Side-chain changes in a minibinder for an S-protein homolog

The starting design is a 78-residue minibinder that rests two helices against an S-protein homolog from Camelineae. All structures and binding outcomes here are computed predictions, not measurements.

Target sequence: MKLRVTIFLMVVCLYTENVIGGSVFIYNNLPHGHYLQVKCKSGDTNLGFHVRRPGRFYNYAFTDHILGKTLYWCHLWKGKNWEDHVVIVAYESRDLPHRDNWVRWSARESGIYQNVNGEERFRFRYNWDGHV

Starting binder sequence: DDEEEEQRLKDEFFDKVDEAFTRMMRRLYRRRRAAGGGSDDAVSAREHFRAFQEEKGRISKDFRRKFKEFEERKRRRQ

Folding the sequences together gives this model.
């Protein structure tokens, strides 16, 4: 096989693997038309501030780190005056079952719920920390 | 002007809480790496999370005071 063809195939394989990295979805499932405000970070990445209308979501994706350690945390707010706030561990590769995980978060009036890789149900994980 | 001041207060709150959370997470990962895991790590993790929540409580109280003062100044300008 010619060197150029081998290099092309290796590049395609690496590119394909990068496309299938882990992902996080954060849904606004709040009642009464309330907006969800989200800001997510990792040790070396700041994803900025995002607002989502009812029924919408914020999402991001990333590739596996060579060391197999990926950590994202997110600040979530509801209410006009930052009345309720929480910090969640949105993605922690050491606590998840696969190398490429699809993690969904549902922000509800009662708290923040998690679904990992399409499991049967969403599980309660965090309370809102009261008014701010 | 009022919108900028309001945003600055909210950003200050975010920055302080995020800094406190980041410090807690760094301590948890440093200890896990050194100790190799176990039941003592779980107890230590709970204590670190509790300490973060207490610090966040103080930061929140300070923010509420500043925001109340801001709202009073804004009302007096009307």

The site is made mostly of strands. Along binder helix 1, F13, F14, V17, F21 and M25 form a nonpolar stripe over target residues including L71, W73, H75, W77, H85 and V87, while binder D18 and Y29 add polar contacts. Helix 2 reaches target H85 and the loop from D129 to V132. Every mutation is in the binder, and each variant is made from the running best and compared with it.

1. F13M, F14Y and Y29W replace three aromatic residues. On the target, F13 touches H85 and V132, F14 touches K39, H75 and W77, and Y29 hydrogen-bonds to E92. When they are introduced, the predicted complex is weaker. The variant cannot be placed reliably, so its contacts are unknown. Losing the Y29 hydroxyl or adding one at position 14 may contribute.

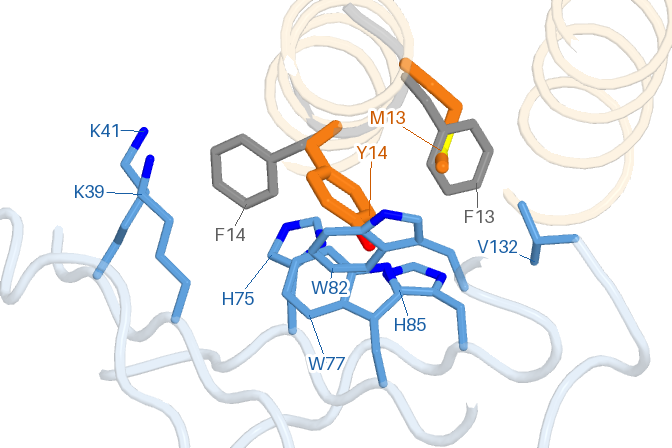
F14Y and F13M overlaid on the earlier pose near target H75, W77 and H85, with old side chains gray, new ones orange and target residues blue. Each close-up shows one of several predicted models, with close polar atoms joined by dashes; some don't hold up in repeat predictions, and the text doesn't count them.

2. D18S, R32W and R64S remove three charges. D18 forms a salt bridge with target K41 and hydrogen bonds with W73 and H75, R32 lies near target R94, and R64 bonds to the backbone of target H131. For this variant, predicted affinity declines. No dependable pose emerges, but serine is probably too short to replace aspartate, and it has no charge to offer the lysine.

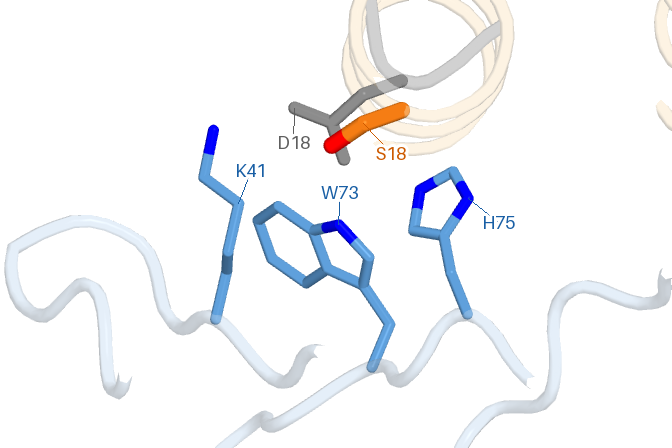
D18S overlaid on the earlier pose, with target K41, W73 and H75.

3. R32P and F52I replace the arginine near target R94 and a helix 2 ring that grazes target V87. In their presence, modelled binding appears diminished, and the binder's position is uncertain. Proline lacks the backbone NH that a helix relies on, which may outweigh any relief from repulsion between the arginines.

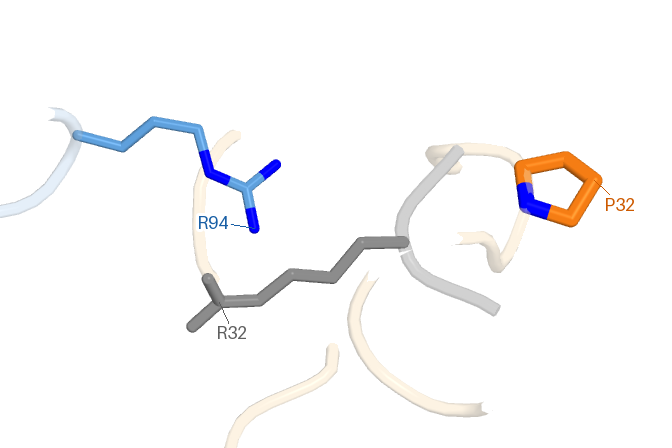
R32P overlaid on the earlier pose, beside target R94.

4. F14Q, F21V and T22W all fall on helix 1. F14 lies against target K39, H75 and W77, F21 covers target W73 and V87, and T22 just reaches that same tryptophan. When they are introduced, the computed complex is weaker, with no trustworthy contacts to inspect. Trading two phenyl rings for a polar amide and a small valine plausibly thins the nonpolar stripe.

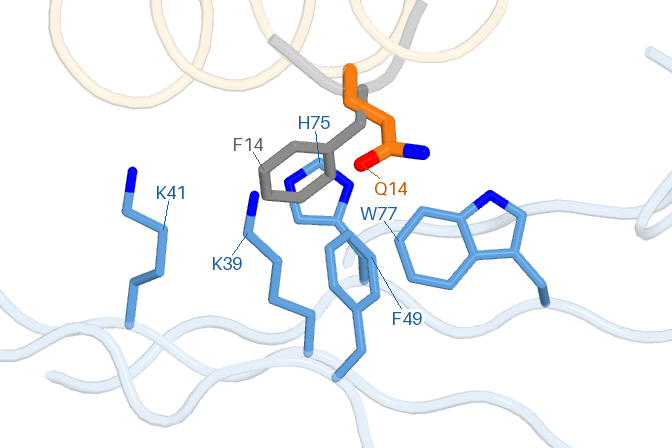
F14Q among target K39, K41, F49, H75 and W77.

5. D18V and R64E alter the partner of target K41 and the arginine beside target H131 and V132. For this pair, expected affinity declines, and the pose is unresolved. Valine's side chain can form neither salt bridges nor hydrogen bonds, a likely cost, although the charge reversal at position 64 may also matter.

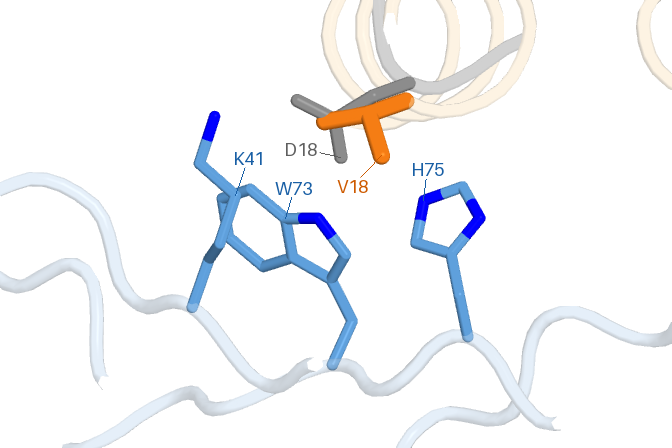
D18V overlaid on the earlier pose, with target K41, W73 and H75.

6. F13Y and F14Q add polarity where F13 meets target H85 and V132 and F14 meets target K39, H75 and W77. With both present, predicted binding appears diminished. The new contacts are uncertain, but polar groups are costly to bury without partners, and this patch may offer them none.

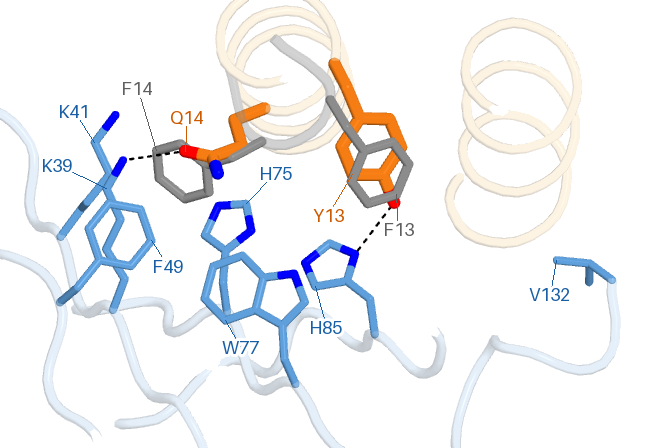
F14Q and F13Y near target K39, H75, W77, H85 and V132.

7. F14D, V17N and D18Q change three residues that all contact target H75. When they are introduced, the modelled complex is weaker and has no well-defined arrangement. The likely problem is twofold: two nonpolar contacts turn polar, and the charge facing target K41 disappears.

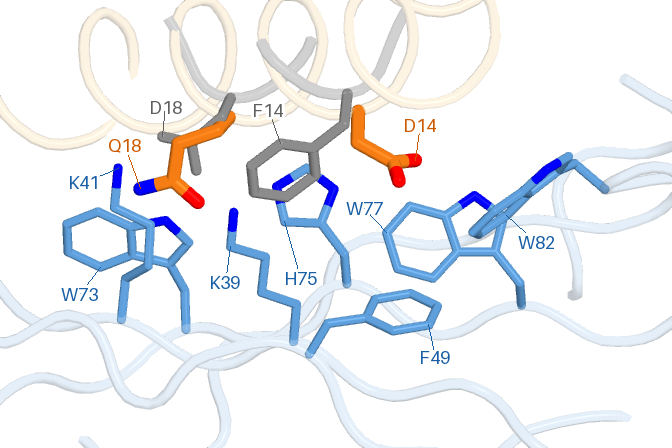
D18Q and F14D overlaid on the earlier pose, near target K39, K41, W73, H75 and W77.

8. T22L and V43E replace a threonine that only brushes target W73 and a helix 2 valine with no lasting target contact. For this variant, predicted affinity improves greatly, and both mutations enter the running best. L22 now lies against target W73, as does binder D18, and F21 reaches target V89. Some packing is lost, between D18 and target K41 and between Y29 and target L71. Leucine suits both a helix and an indole surface, making it the likelier cause, though E43, which stays off the target, is not tested separately.

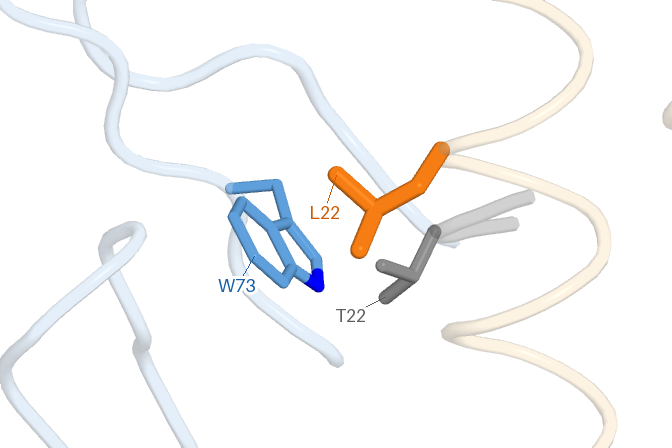
T22L beside target W73.

9. F21I, M25W and Y29R run along helix 1, where F21 touches target W73, V87 and V89, M25 touches target L71, and Y29 meets target E92 and R94. In their presence, computed binding appears greatly diminished. I21 keeps only target W73, W25 touches target L71 and E92, and R29 finds no stable partner. Isoleucine seems too short to reach the valines, and the lost tyrosine hydrogen bond probably adds to the cost.

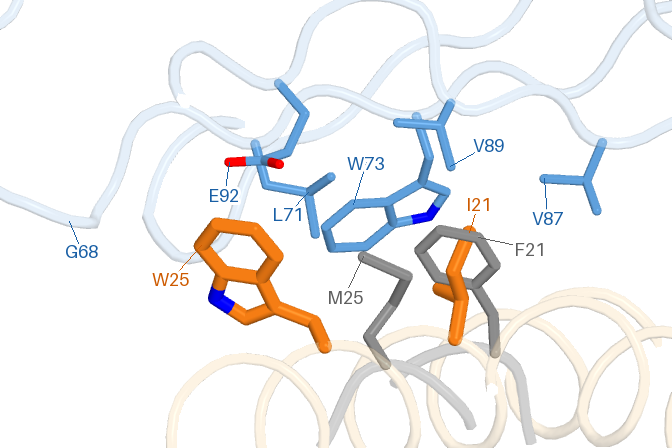
F21I and M25W with target L71, W73, V87, V89 and E92.

10. F14M and Q53N replace the ring set among target K39, H75, W77 and W82 and a glutamine that skims target D129. When they are introduced, the predicted complex is tighter, and both are carried forward. M14 keeps the same neighbours, while N53 hydrogen-bonds to the backbone of target G130 and touches H131. Elsewhere, binder R32 pairs with target E92 and binder F49 meets target V89. Flexible methionine apparently preserves the nonpolar fit while the shorter amide suits the loop, but their shares cannot be separated.

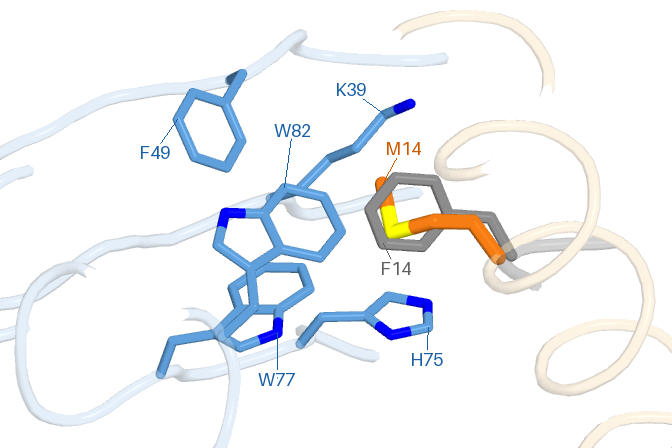
F14M among target K39, F49, H75, W77 and W82.

11. D18Q, R32M and F63L change the aspartate paired with target K41, the arginine now paired with target E92 and D95, and a ring now against target W82. For this variant, modelled affinity declines sharply, and no reliable pose is found. Neutralizing salt bridges at two separate places on helix 1 is a plausible reason.

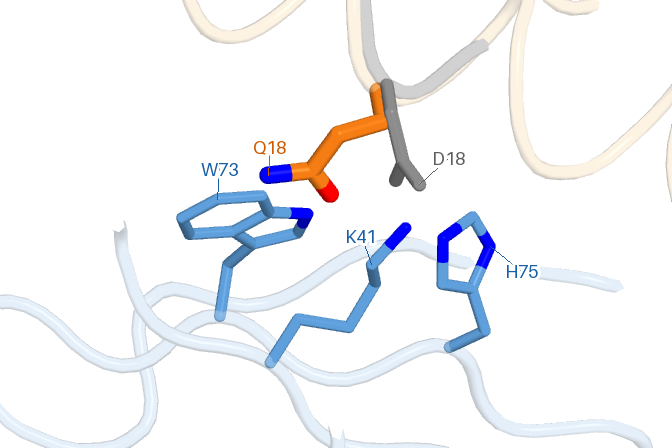
D18Q overlaid on the earlier pose, with target K41, W73 and H75.

12. M14Q, D18Y and F52I affect the methionine by target H75 and W77, the aspartate bonded to target K41, W73 and H75, and the ring on target V87. In their presence, predicted binding appears much diminished, leaving the placement in doubt. Glutamine is close to methionine in size but polar, and tyrosine is probably too bulky for the aspartate's niche.

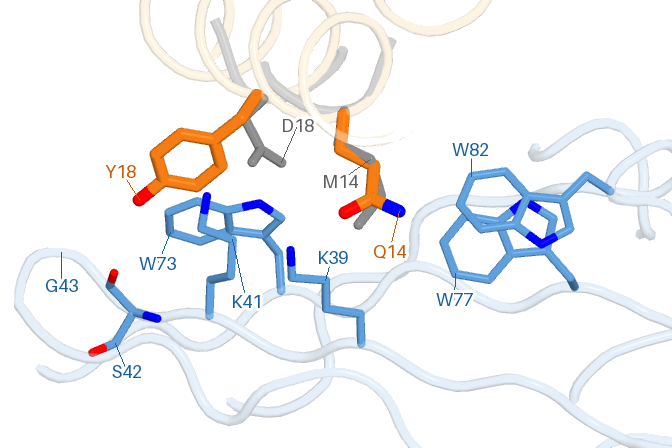
M14Q and D18Y overlaid on the earlier pose, near target K39, K41, W73, W77 and W82.

13. Y29R, K56L and F63M replace the hydrogen-bond partners of target E92 and H85 and the ring on target W82, respectively. When they are introduced, the computed complex is far weaker. R29 only grazes target L71, L56 loses hold of the target, and M63 stays on target W82. New contacts from binder R64 and F67 around target W82 and E83 apparently cannot repay the lost hydrogen bonds.

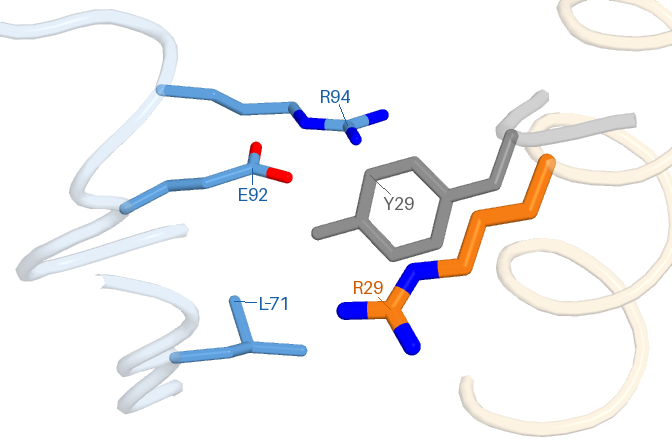
Y29R with target L71, E92 and R94.

14. K56S and R64H change the lysine that bonds to both the backbone and side chain of target H85, and an arginine now at the edge of target E83. For this pair, predicted affinity declines. H64 settles against target E83, but S56 makes no persistent contact, suggesting that serine lacks the reach needed here.

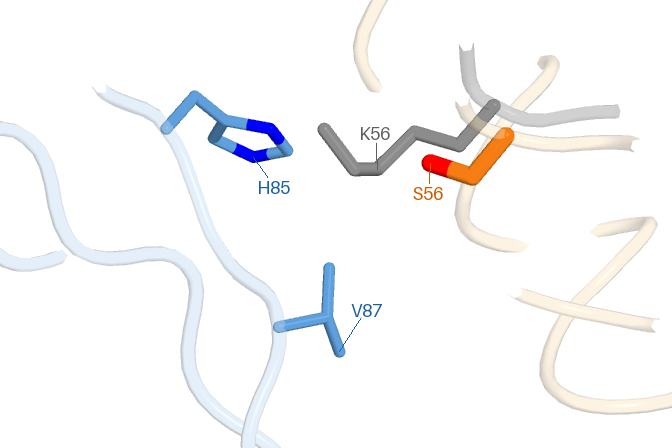
K56S near target H85 and V87.

15. F21M and K56D replace the ring spanning target W73, V87 and V89 and the lysine on target H85. With both present, modelled binding appears greatly diminished, and the geometry is unsettled. Aspartate cannot donate hydrogen bonds as lysine does, and methionine may cover this patch less well than a flat ring.

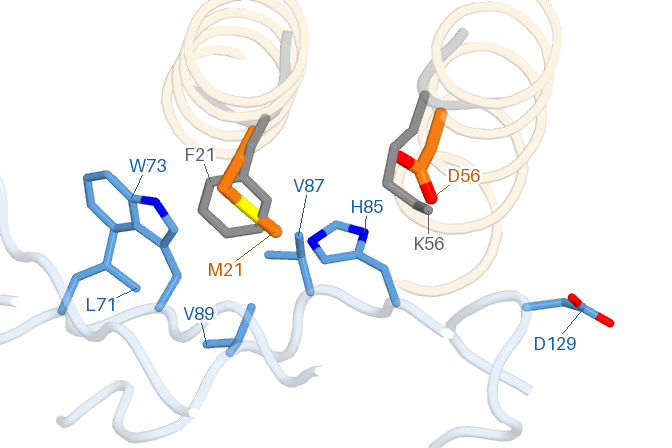
F21M and K56D with target W73, H85, V87, V89 and D129.

16. K10I, D18E and K56F alter the lysine beside target W82, the aspartate joining target K41, W73 and H75, and the lysine bonded to target H85. When they are introduced, the predicted complex is far weaker and cannot be positioned with confidence. Glutamate keeps the charge but may overshoot its partners, while a phenyl ring cannot replace the hydrogen bonds of K56.

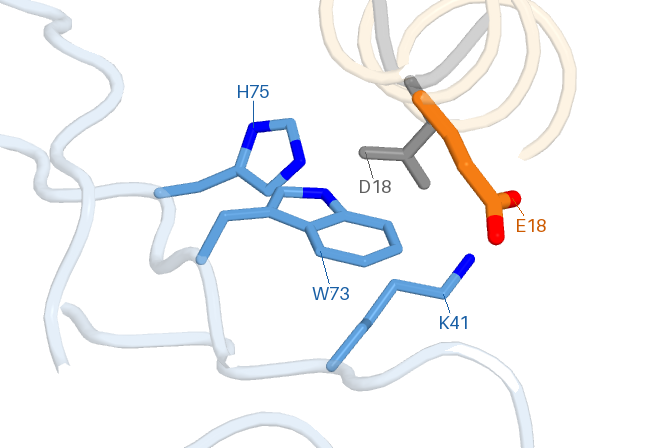
D18E overlaid on the earlier pose, with target K41, W73 and H75.

17. F13W, S44I and F63W enlarge three side chains. F13 touches target W82 and H85, S44 has no regular target partner, and F63 touches target W82. For this variant, expected affinity improves, and all three join the running best. W13 lies against target W77 and H85, and binder M25 reaches target V89, although K10 leaves target W82 and R32 leaves target E92. Neither I44 nor W63 holds a target contact, so the broader ring at position 13 is the likeliest contributor, though it is not isolated.

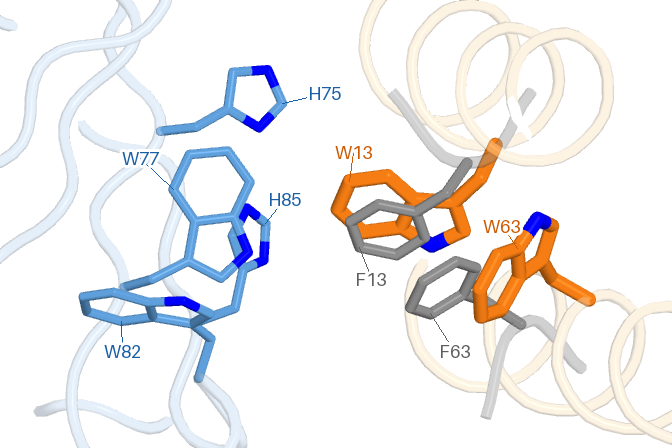
F13W and F63W with target H75, W77, W82 and H85.

18. V17A and R32G trim the valine on target H75 and the arginine paired with target D95. In their presence, computed binding appears greatly diminished. A17 scarcely reaches the histidine, G32 has no partner, and binder Y29 loses its packing against target E92. Alanine probably leaves a gap, while glycine removes a salt bridge and may loosen the helix.

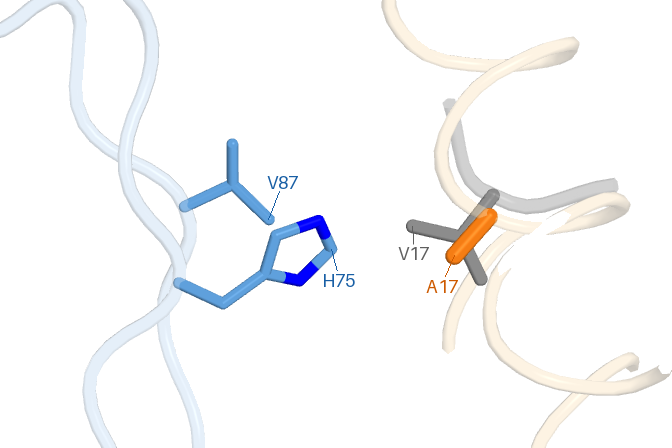
V17A near target H75 and V87.

The best design overall is variant 17, which carries F13W, F14M, T22L, V43E, S44I, Q53N and F63W. It is predicted to bind far better than the start, and its interface is modelled with confidence.

Final binder sequence: DDEEEEQRLKDEWMDKVDEAFLRMMRRLYRRRRAAGGGSDDAEIAREHFRAFNEEKGRISKDWRRKFKEFEERKRRRQ

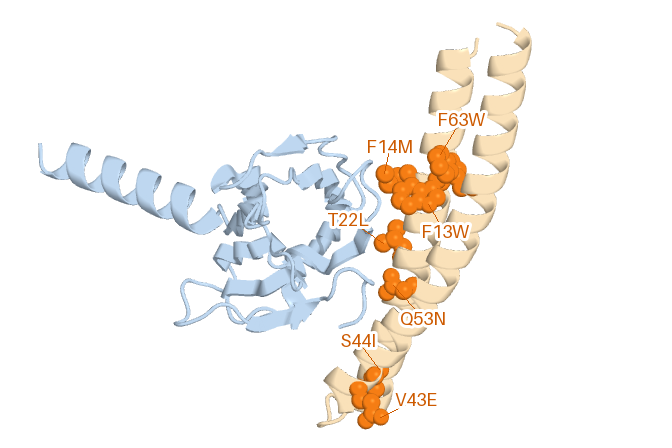
The whole final complex, with the target pale blue, the binder pale orange and side chains that differ from the start as orange spheres.

Against this target, the predictions favor a well-filled nonpolar face on binder helix 1: tryptophan at 13 and methionine at 14 around target W77, valine at 17 on target H75, phenylalanine at 21 and leucine at 22 on target W73, and methionine at 25 on target V89. They also favor polar groups of suitable length, with binder D18 joining target K41, W73 and H75, binder Y29 bonding to target E92, and binder R32 pairing with target D95. On helix 2, they favor asparagine at 53 for the backbone of target G130, lysine at 56 for target H85, and phenylalanine at 52 over target V87.

Because mutations always come in groups, the cautions are inferences. The predictions disfavor polar residues at binder position 14, smaller side chains at 17 or 21, helix-breaking residues at 32, and every tested replacement of D18, Y29 or K56.